# Substitutions in a nanobody designed against a DUF4314 domain

Target, a DUF4314 domain-containing protein from Kocuria palustris: MTIQTPNTGDRVRMIGLMDDPTPLPIGSEGTVRIARPDAGQIDVEWDNGSRLILLIEDPFEIIPNR

Starting nanobody: QVQLQESGGGLVQAGGSLRLSCAASEHTFRAYLIGWFRQAPGKEREFVAAINPDGDSTYYADSVKGRFTISRDNAKRTQYLQMSSLKPEDTAVYYCAAGRSLDGIPDESRYRYWGQGTQVTVSS

Predicted starting complex, target first:
């Protein structure tokens, strides 16, 4: 299985917890603003207003747009 | 276990310059926002500066803008804080930290990993 970097406009959902002092709840959804493959960072506009950086290795899934 | 390690602290006269270093693992250096905080005796820890791994997103506290410059060296996996025009009020223990919150950059509670600190003393 190949891990793919999501594209701008993709929807993502957390399926596990980030390594962060205040991780997003499992099931949190957001829209990808920009992926930065060199840093392994995904800048997500989370639906709850958070600006936590999503990392490529975090437990998330790409979900269909609504 | 990932550790951050500060170095480069010391004694310097007012008006002088000093460069602090923050060494980190490759993953932390590549993937995390790196920030600097400082704490003077009897005061709360305060934000100084931060840099996103993209290299172009830098952030500074108002008290250090124009005097401090944050940068990165990818080959050494080291982040640098160049301090110039130092004042006695810059005297503090300086800490580097790693986080991932773009909406909490000056908020120390949003940083996951912390170094042990390096002393900077600016004499008049």
């Amino acid at each position: 299985m190949t891990i793919q970097t999501p594209n701008t406009g993709d929807r993502v959902r957390m399926i596990g917890l980030m390594d962060d002092p205040t991780p997003l709840p499992i099931g949190s959804e957001g829209t990808v603003r920009i992926a930065r493959p060199d840093a392994g960072q995904i800048d997500v506009e989370w639906d709850n207003g958070s600006r936590l950086i999503l990392l490529i290795e975090d437990p998330f899934e790409i979900i269909p747009n609504r | 276990q990932v550790q951050l390690q500060e170095s480069g602290g010391g004694l310097v006269q007012a008006g002088g310059s000093l460069r602090l270093s923050c060494a980190a693992s490759e993953h932390t250096f590549r993937a995390y926002l790196i920030g600097w905080f400082r704490q003077a005796p009897g005061k709360e820890r305060e934000f100084v500066a931060a840099i996103n791994p993209d290299g172009d997103s830098t952030y500074y506290a108002d008290s250090v803008k124009g005097r401090f410059t944050i940068s990165r060296d990818n080959a050494k996996r080291t982040q640098y804080l160049q301090m110039s025009s130092l004042k006695p009020e810059d005297t503090a223990v300086y800490y580097c930290a790693a986080g991932r919150s773009l909406d909490g950059i000056p908020d120390e509670s949003r940083y996951r990993y912390w170094g042990q600190g390096t002393q900077v003393t600016v004499s008049s």

The site combined an acidic, proline-containing target loop (Met18 to Thr22), a largely hydrophobic stretch (Arg51 to Leu55) followed by Glu57 and Asp58, and a patch around Arg36, Ala39 and Gln41. The nanobody's CDR3 met the acidic loop and ran along the hydrophobic stretch, CDR2 faced the patch, and CDR1 reached Ala39, Gln41, Leu55 and Glu57.

All structures, and all gains or losses in binding, were computed rather than measured. Each variant was compared with its parent, the best design up to that point. Substitutions always refer to the nanobody, and numbering is sequential along each chain rather than by an antibody scheme.

## Ser109→Thr and Tyr113→Leu

Ser109→Thr with Tyr113→Leu, both in CDR3, scored far below the starting design and gave no reliable binding pose. Ser109 had only grazed target Pro21, whereas Tyr113 had hydrogen-bonded to target Asp19. Leucine has no hydroxyl for that bond, a possible cause, although the substitutions were not separated.

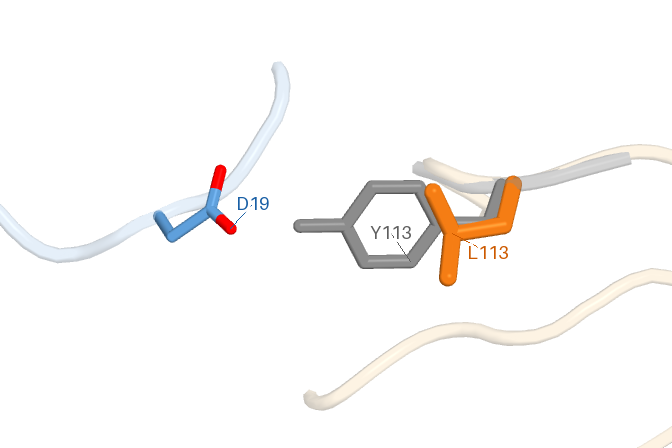
Tyr113→Leu near target Asp19, with the variant laid onto the parent's pose; in close-ups, old side chains are gray, new ones orange and target residues blue. The close-ups each come from a single predicted structure, whose polar contacts are dashed; the description keeps to bonds found in a majority of the models.

## Arg30→Val and Tyr32→Met

The CDR1 pair Arg30→Val and Tyr32→Met was predicted to destabilize the complex severely, leaving its arrangement uncertain. Arg30 had rested on target Ala39 and hydrogen-bonded to its backbone, while Tyr32 lay against target Leu55. Valine's lack of a polar group, or methionine's lack of a flat ring, could have been responsible.

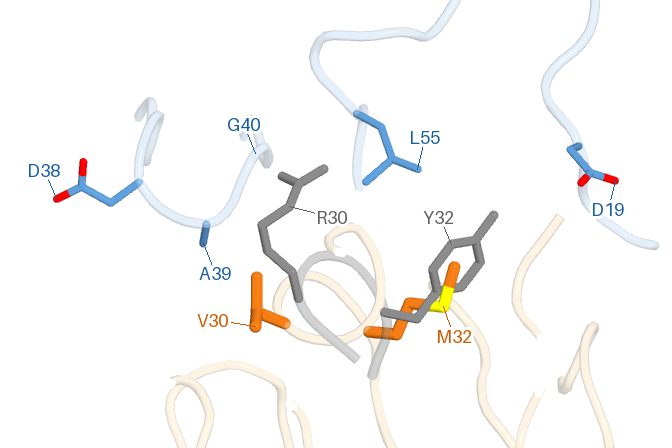
Arg30→Val and Tyr32→Met with target Asp19, Asp38, Ala39, Gly40 and Leu55.

## Ser101→His and Pro106→Val

Ser101→His together with Pro106→Val, in CDR3, scored above the parent, and both were carried forward. Serine had merely brushed target Arg51 and Leu52. The larger histidine hydrogen-bonded to target Asp20 and Thr22 and packed against both, as well as Leu52. Neighboring Arg100 shifted its packing from target Met18 and Asp20 to Leu52. Position 106 made no lasting contact before or after, so histidine seemed the likelier contributor, though it was not introduced alone.

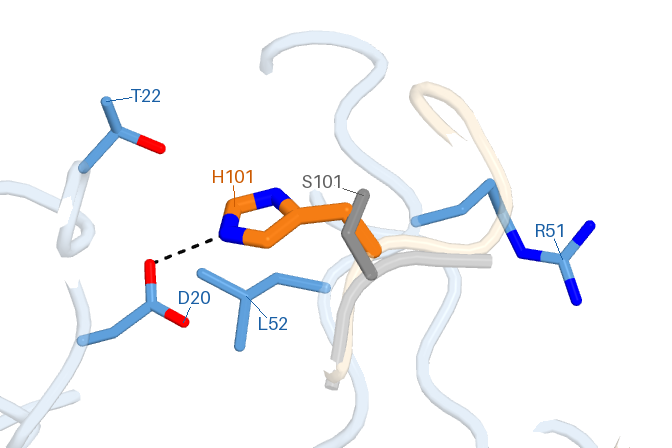
Ser101→His among target Asp20, Thr22, Arg51 and Leu52.

## His27→Arg and Leu102→Gln

Combining His27→Arg in CDR1 with Leu102→Gln in CDR3 was predicted to destabilize the complex greatly, and no trustworthy pose emerged. His27 had hydrogen-bonded to target Glu57. Leu102 had paired its backbone with that of target Arg51 and packed against Arg51 and Ile53. A polar amide may have suited that surface poorly, but arginine could also have contributed.

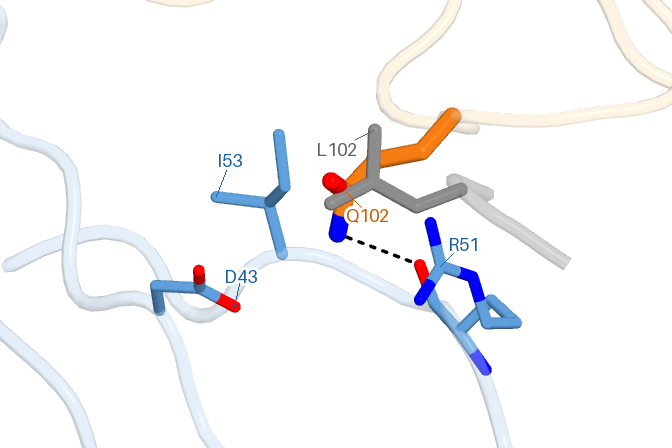
Leu102→Gln beside target Asp43, Arg51 and Ile53.

## Arg112→Ser

On its own, Arg112→Ser in CDR3 scored far below the parent and could not be placed reliably on the target. Arginine had formed a salt bridge with target Asp19 and lain against Asp19 and Pro21. Short, neutral serine presumably supplied neither the reach nor the charge for this acidic loop.

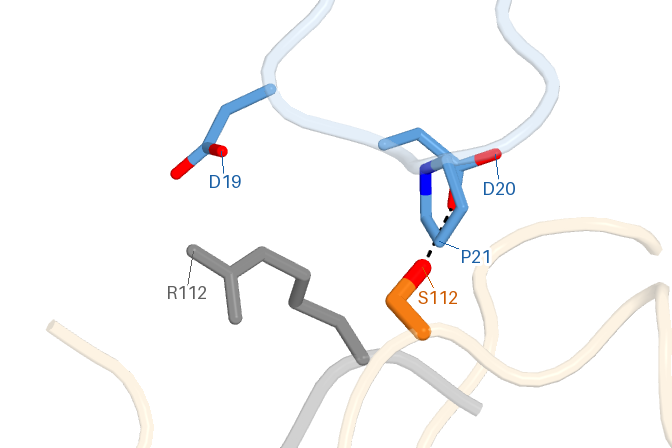
Arg112→Ser at target Asp19, Asp20 and Pro21.

## Ala31→Val and Tyr111→Ile

With Ala31→Val in CDR1 and Tyr111→Ile in CDR3, the score fell far below the parent's and the pose became uncertain. Ala31 had hydrogen-bonded through its backbone to target Gln41, and Tyr111 had only skimmed target Pro21. Branching beside the backbone might have disturbed either loop, but the contacts did not identify a cause.

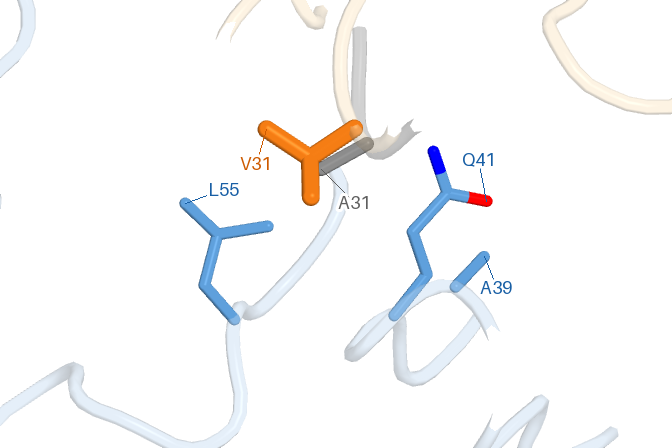
Ala31→Val near target Ala39, Gln41 and Leu55.

## Asp54→Gly

Asp54→Gly in CDR2 was predicted to destabilize the complex. Aspartate's salt bridge with target Arg36 disappeared, and glycine made only glancing contact with target Gln41. Nanobody Pro53 settled against Gln41, but Ala31 lost its backbone hydrogen bond to it. Removing the charge pair and loosening the loop plausibly accounted for the decline.

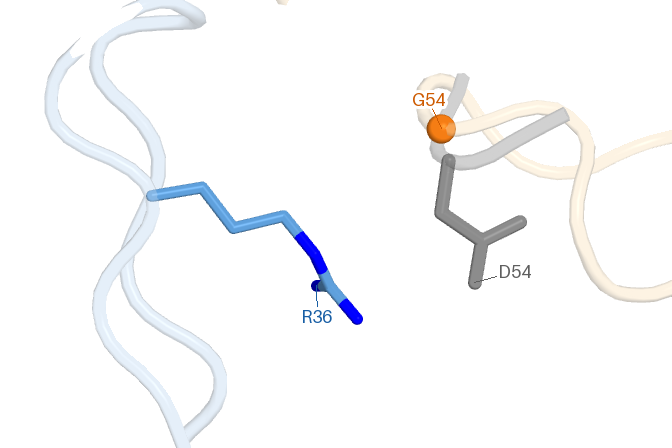
Asp54→Gly opposite target Arg36.

## Tyr111→Thr

The single substitution Tyr111→Thr scored far below the parent, with no dependable pose. Tyrosine's marginal contact with target Pro21 could not explain so large an effect. Threonine, like the isoleucine tried earlier, branches next to the backbone and may have altered the shape of CDR3.

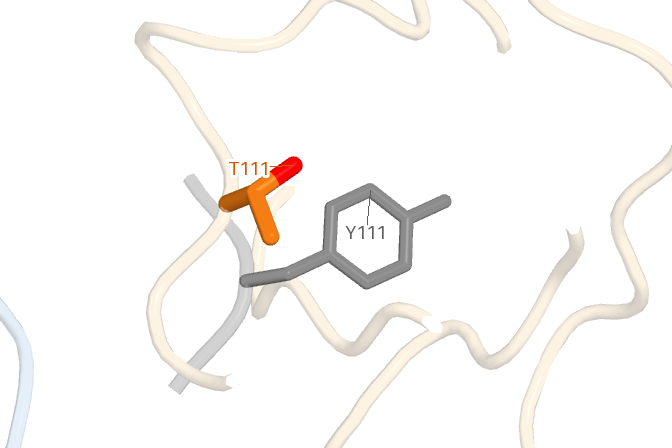
Tyr111→Thr, with no target residue close enough to be drawn.

## Arg112→Thr

A large destabilization was predicted for Arg112→Thr. Threonine still packed against target Pro21 but lost the salt bridge to target Asp19. Farther away, the hydrogen bonds from His27 to target Glu57 and from Ala31 to target Gln41 also vanished, suggesting that arginine helped hold the whole nanobody in position.

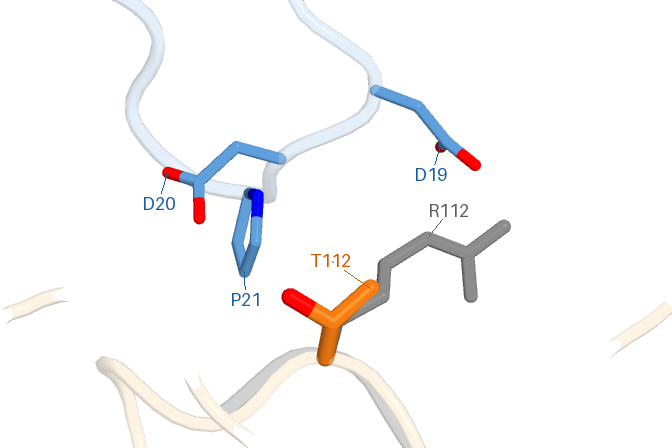
Arg112→Thr at target Asp19, Asp20 and Pro21.

## Asp54→Gly and Leu102→Ile

Asp54→Gly paired with Leu102→Ile scored far below the parent and yielded no credible pose. Glycine again removed the partner of target Arg36, but alone it had cost less. The extra loss suggested that isoleucine, although equally hydrophobic, fitted less well than leucine against target Arg51 and Ile53, at least in this combination.

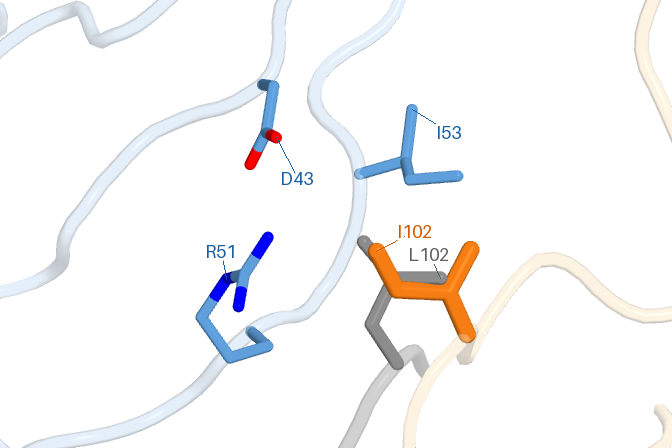
Leu102→Ile beside target Asp43, Arg51 and Ile53.

## His101→Ser and Arg112→Ala

Reverting His101→Ser while introducing Arg112→Ala was predicted to destabilize the complex markedly, and the binding mode was unresolved. The pair removed the side chains that had bonded to target Asp20 and Thr22 (histidine) and Asp19 (arginine). The earlier single substitutions at 112 suggested that losing arginine could have been enough.

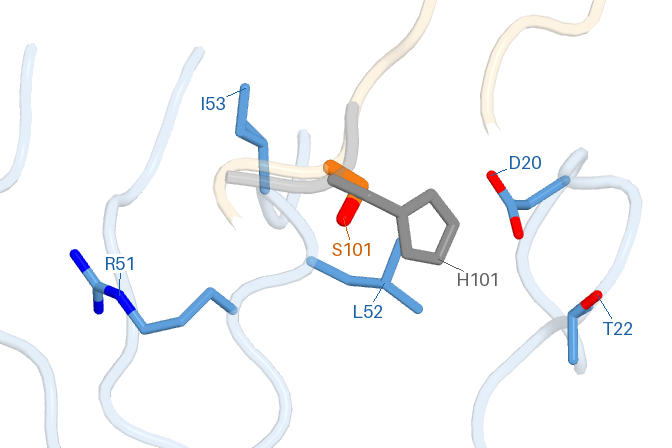
His101→Ser with target Asp20, Thr22, Arg51, Leu52 and Ile53.

## His101→Asp

His101→Asp scored below the parent. Aspartate kept the packing against target Leu52 but lost both hydrogen bonds to target Asp20 and Thr22, and nanobody Asp103 lost its bond to the backbone of target Arg51. New packing elsewhere did not compensate. A carboxylate is a poor hydrogen-bond donor and was probably repelled by Asp20.

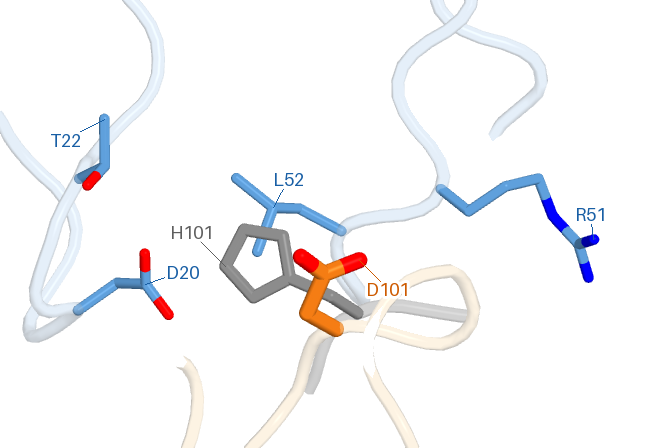
His101→Asp among target Asp20, Thr22, Arg51 and Leu52.

## Tyr111→Gln

Tyr111→Gln was predicted to stabilize the complex, and this variant became the parent. Glutamine, like tyrosine, only grazed target Pro21, so the contacts did not explain the gain. Both residues lack the branch beside the backbone found in threonine and isoleucine, which was consistent with an indirect effect on CDR3 conformation.

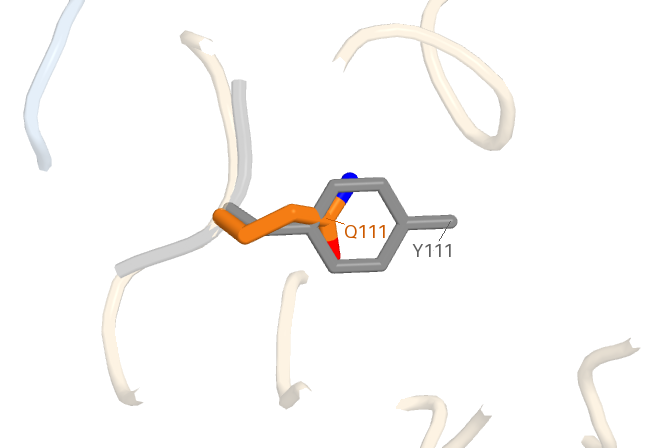
Tyr111→Gln, with no target residue within drawing range.

## Ser109→Lys and Arg112→Tyr

Together, Ser109→Lys and Arg112→Tyr scored far below the parent. Lysine made no lasting contact where serine had brushed target Pro21 and Thr22. Tyrosine scarcely reached Pro21 and could not replace the salt bridge to target Asp19. CDR1 gained polar contacts, including a salt bridge from Arg30 to target Glu57, but His101 lost its hydrogen bond to target Asp20 and Arg100 its packing against target Ile53.

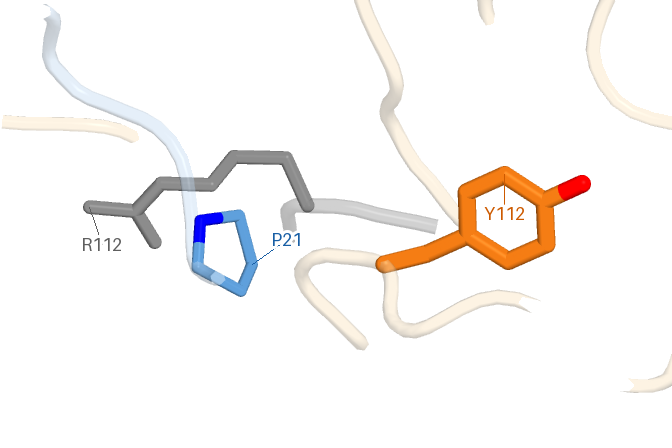
Arg112→Tyr near target Pro21, with the parent laid onto the variant's pose.

## Ser109→Lys

Ser109→Lys alone scored about level with the parent and was not retained. Lysine stayed at the fringe of target Pro21 and Thr22, as serine had, and Arg30 gained a hydrogen bond to the backbone of target Ala39. This tolerance pointed to Arg112→Tyr as the main cause of the preceding loss.

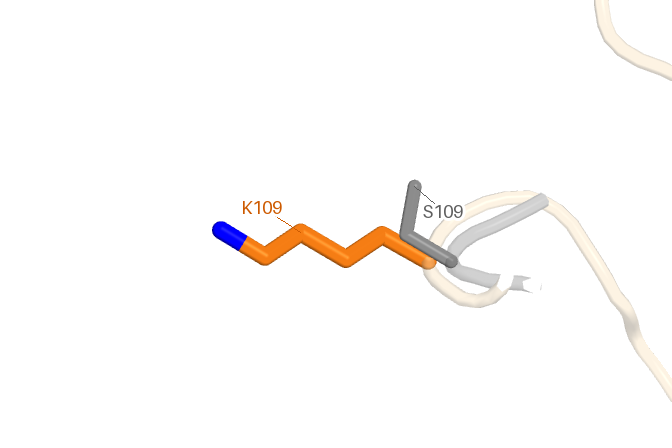
Ser109→Lys, with no target residue near enough to be shown.

## Leu33→Ile and Pro53→Asn

Leu33→Ile in CDR1 with Pro53→Asn in CDR2 was predicted to stabilize the complex, and both passed into the next parent. Isoleucine packed against target Ile53, which leucine had hardly reached. Asparagine rested on target Ala39, whereas proline in this parent had rested on target Gln41. Nanobody Asn52 regained a hydrogen bond to Gln41, Arg30 bonded to the Ala39 backbone, and Asp54 packed against target Arg36. Closer hydrophobic fit or a more adaptable CDR2 may have helped; neither substitution was tested separately.

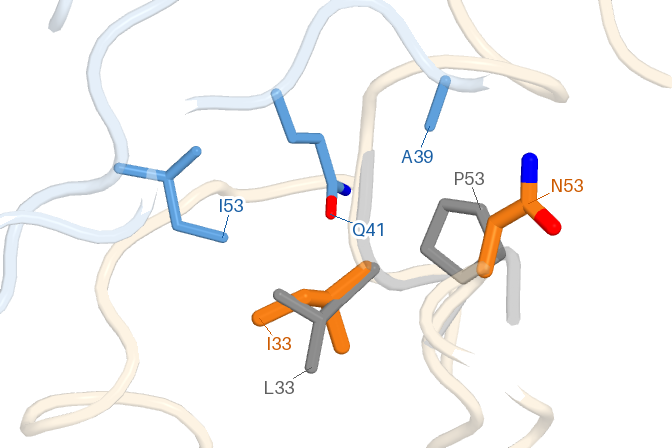
Pro53→Asn and Leu33→Ile with target Ala39, Gln41 and Ile53.

## Asp54→Asn and Leu102→His

The variant carrying Asp54→Asn and Leu102→His scored far below the parent. Neutral asparagine largely withdrew from target Arg36, while histidine preserved leucine's backbone bond to target Arg51 and its packing against Arg51 and Ile53. Nanobody Arg100, however, lost its salt bridge to target Asp20 and its bond to the Asp19 backbone. Either substitution might have shifted the loops enough to break them.

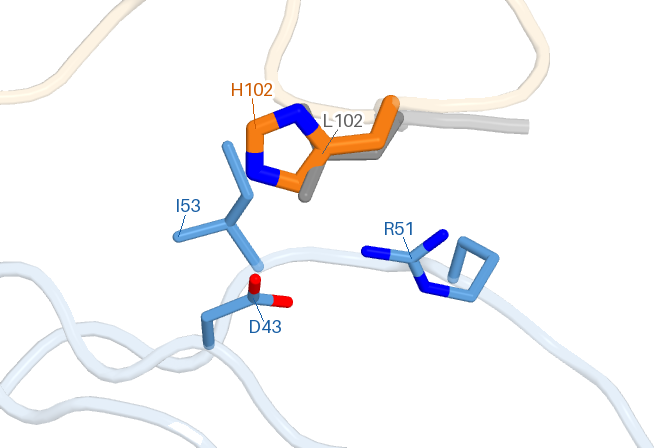
Leu102→His beside target Asp43, Arg51 and Ile53.

## Ile33→Val and Leu102→Thr

Ile33→Val plus Leu102→Thr was predicted to destabilize the complex sharply, with no convincing pose. Both original side chains had packed against target Ile53, and both replacements were smaller. Reduced hydrophobic cover of that residue was a plausible cause, though the share of each substitution was unknown.

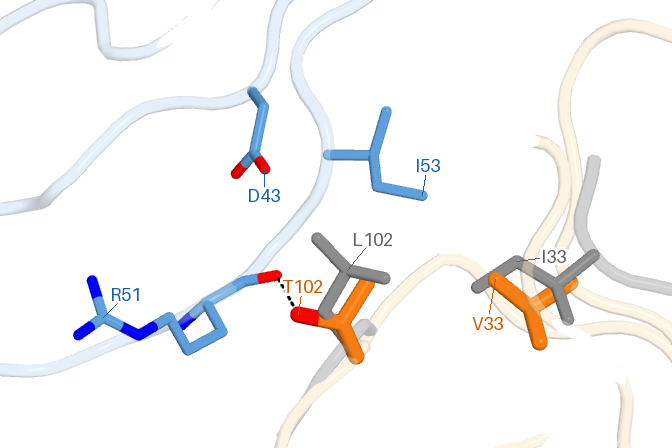
Leu102→Thr and Ile33→Val around target Asp43, Arg51 and Ile53.

## Arg100→Gly

Arg100→Gly in CDR3 scored far below the parent and left the pose undefined. Arginine had formed salt bridges with target Asp20 and Asp58, hydrogen-bonded to the backbones of target Asp19 and Ile53, and packed against target Leu52, Ile53 and Leu55. Glycine removed every side-chain interaction and may also have loosened the backbone pairing with Ile53.

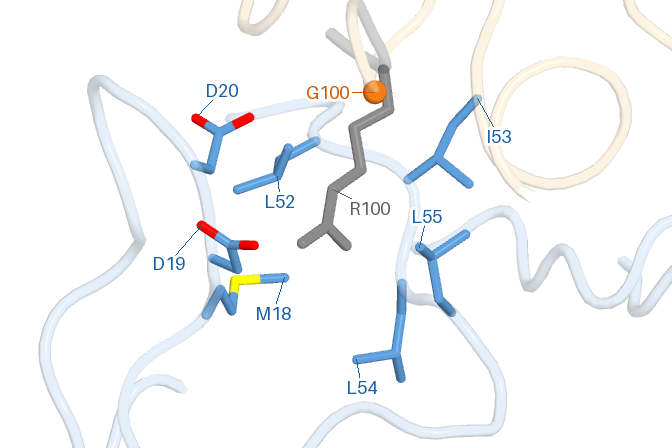
Arg100→Gly, with the variant laid onto the parent's pose, among target Met18 to Asp20 and Leu52 to Leu55.

## Final design

The best design carried Leu33→Ile, Pro53→Asn, Ser101→His, Pro106→Val and Tyr111→Gln. It scored far above the starting nanobody, and its interface was predicted with confidence.

Final nanobody: QVQLQESGGGLVQAGGSLRLSCAASEHTFRAYIIGWFRQAPGKEREFVAAINNDGDSTYYADSVKGRFTISRDNAKRTQYLQMSSLKPEDTAVYYCAAGRHLDGIVDESRQRYWGQGTQVTVSS

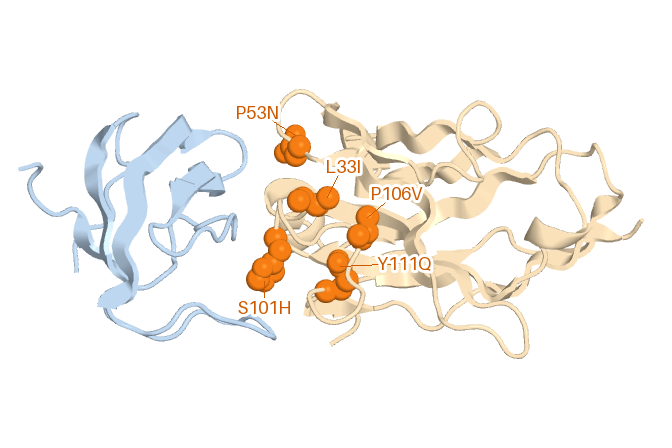
The final complex, with the target pale blue, the nanobody pale orange and the side chains that differ from the start as orange spheres.

## What the predictions favored

The predictions favored long, positively charged side chains facing the target's aspartates: Arg100 for Asp20 and Asp58, and Arg112 for Asp19. Between them, position 101 suited a hydrogen-bonding ring, with histidine reaching target Asp20 and Thr22. Removing either arginine, or placing an acid at 101, was unfavorable.

Along target Arg51 to Leu55, the favored arrangement combined backbone hydrogen bonds from nanobody positions 100 and 102 with packing by Ile33, Leu102 and Tyr32. Every variant that replaced Leu102 scored far lower, although each carried a second substitution. At the other end of the site, the best design kept Asp54 against target Arg36, where glycine was disfavored, with Asn52 and the Ala31 backbone bonded to target Gln41, and Arg30 and Asn53 against target Ala39.

At the periphery, position 109 tolerated lysine, whereas position 111 favored glutamine and disfavored threonine despite almost no target contact. The predictions thus argued against treating a residue as free to change simply because it lay at the edge of the interface.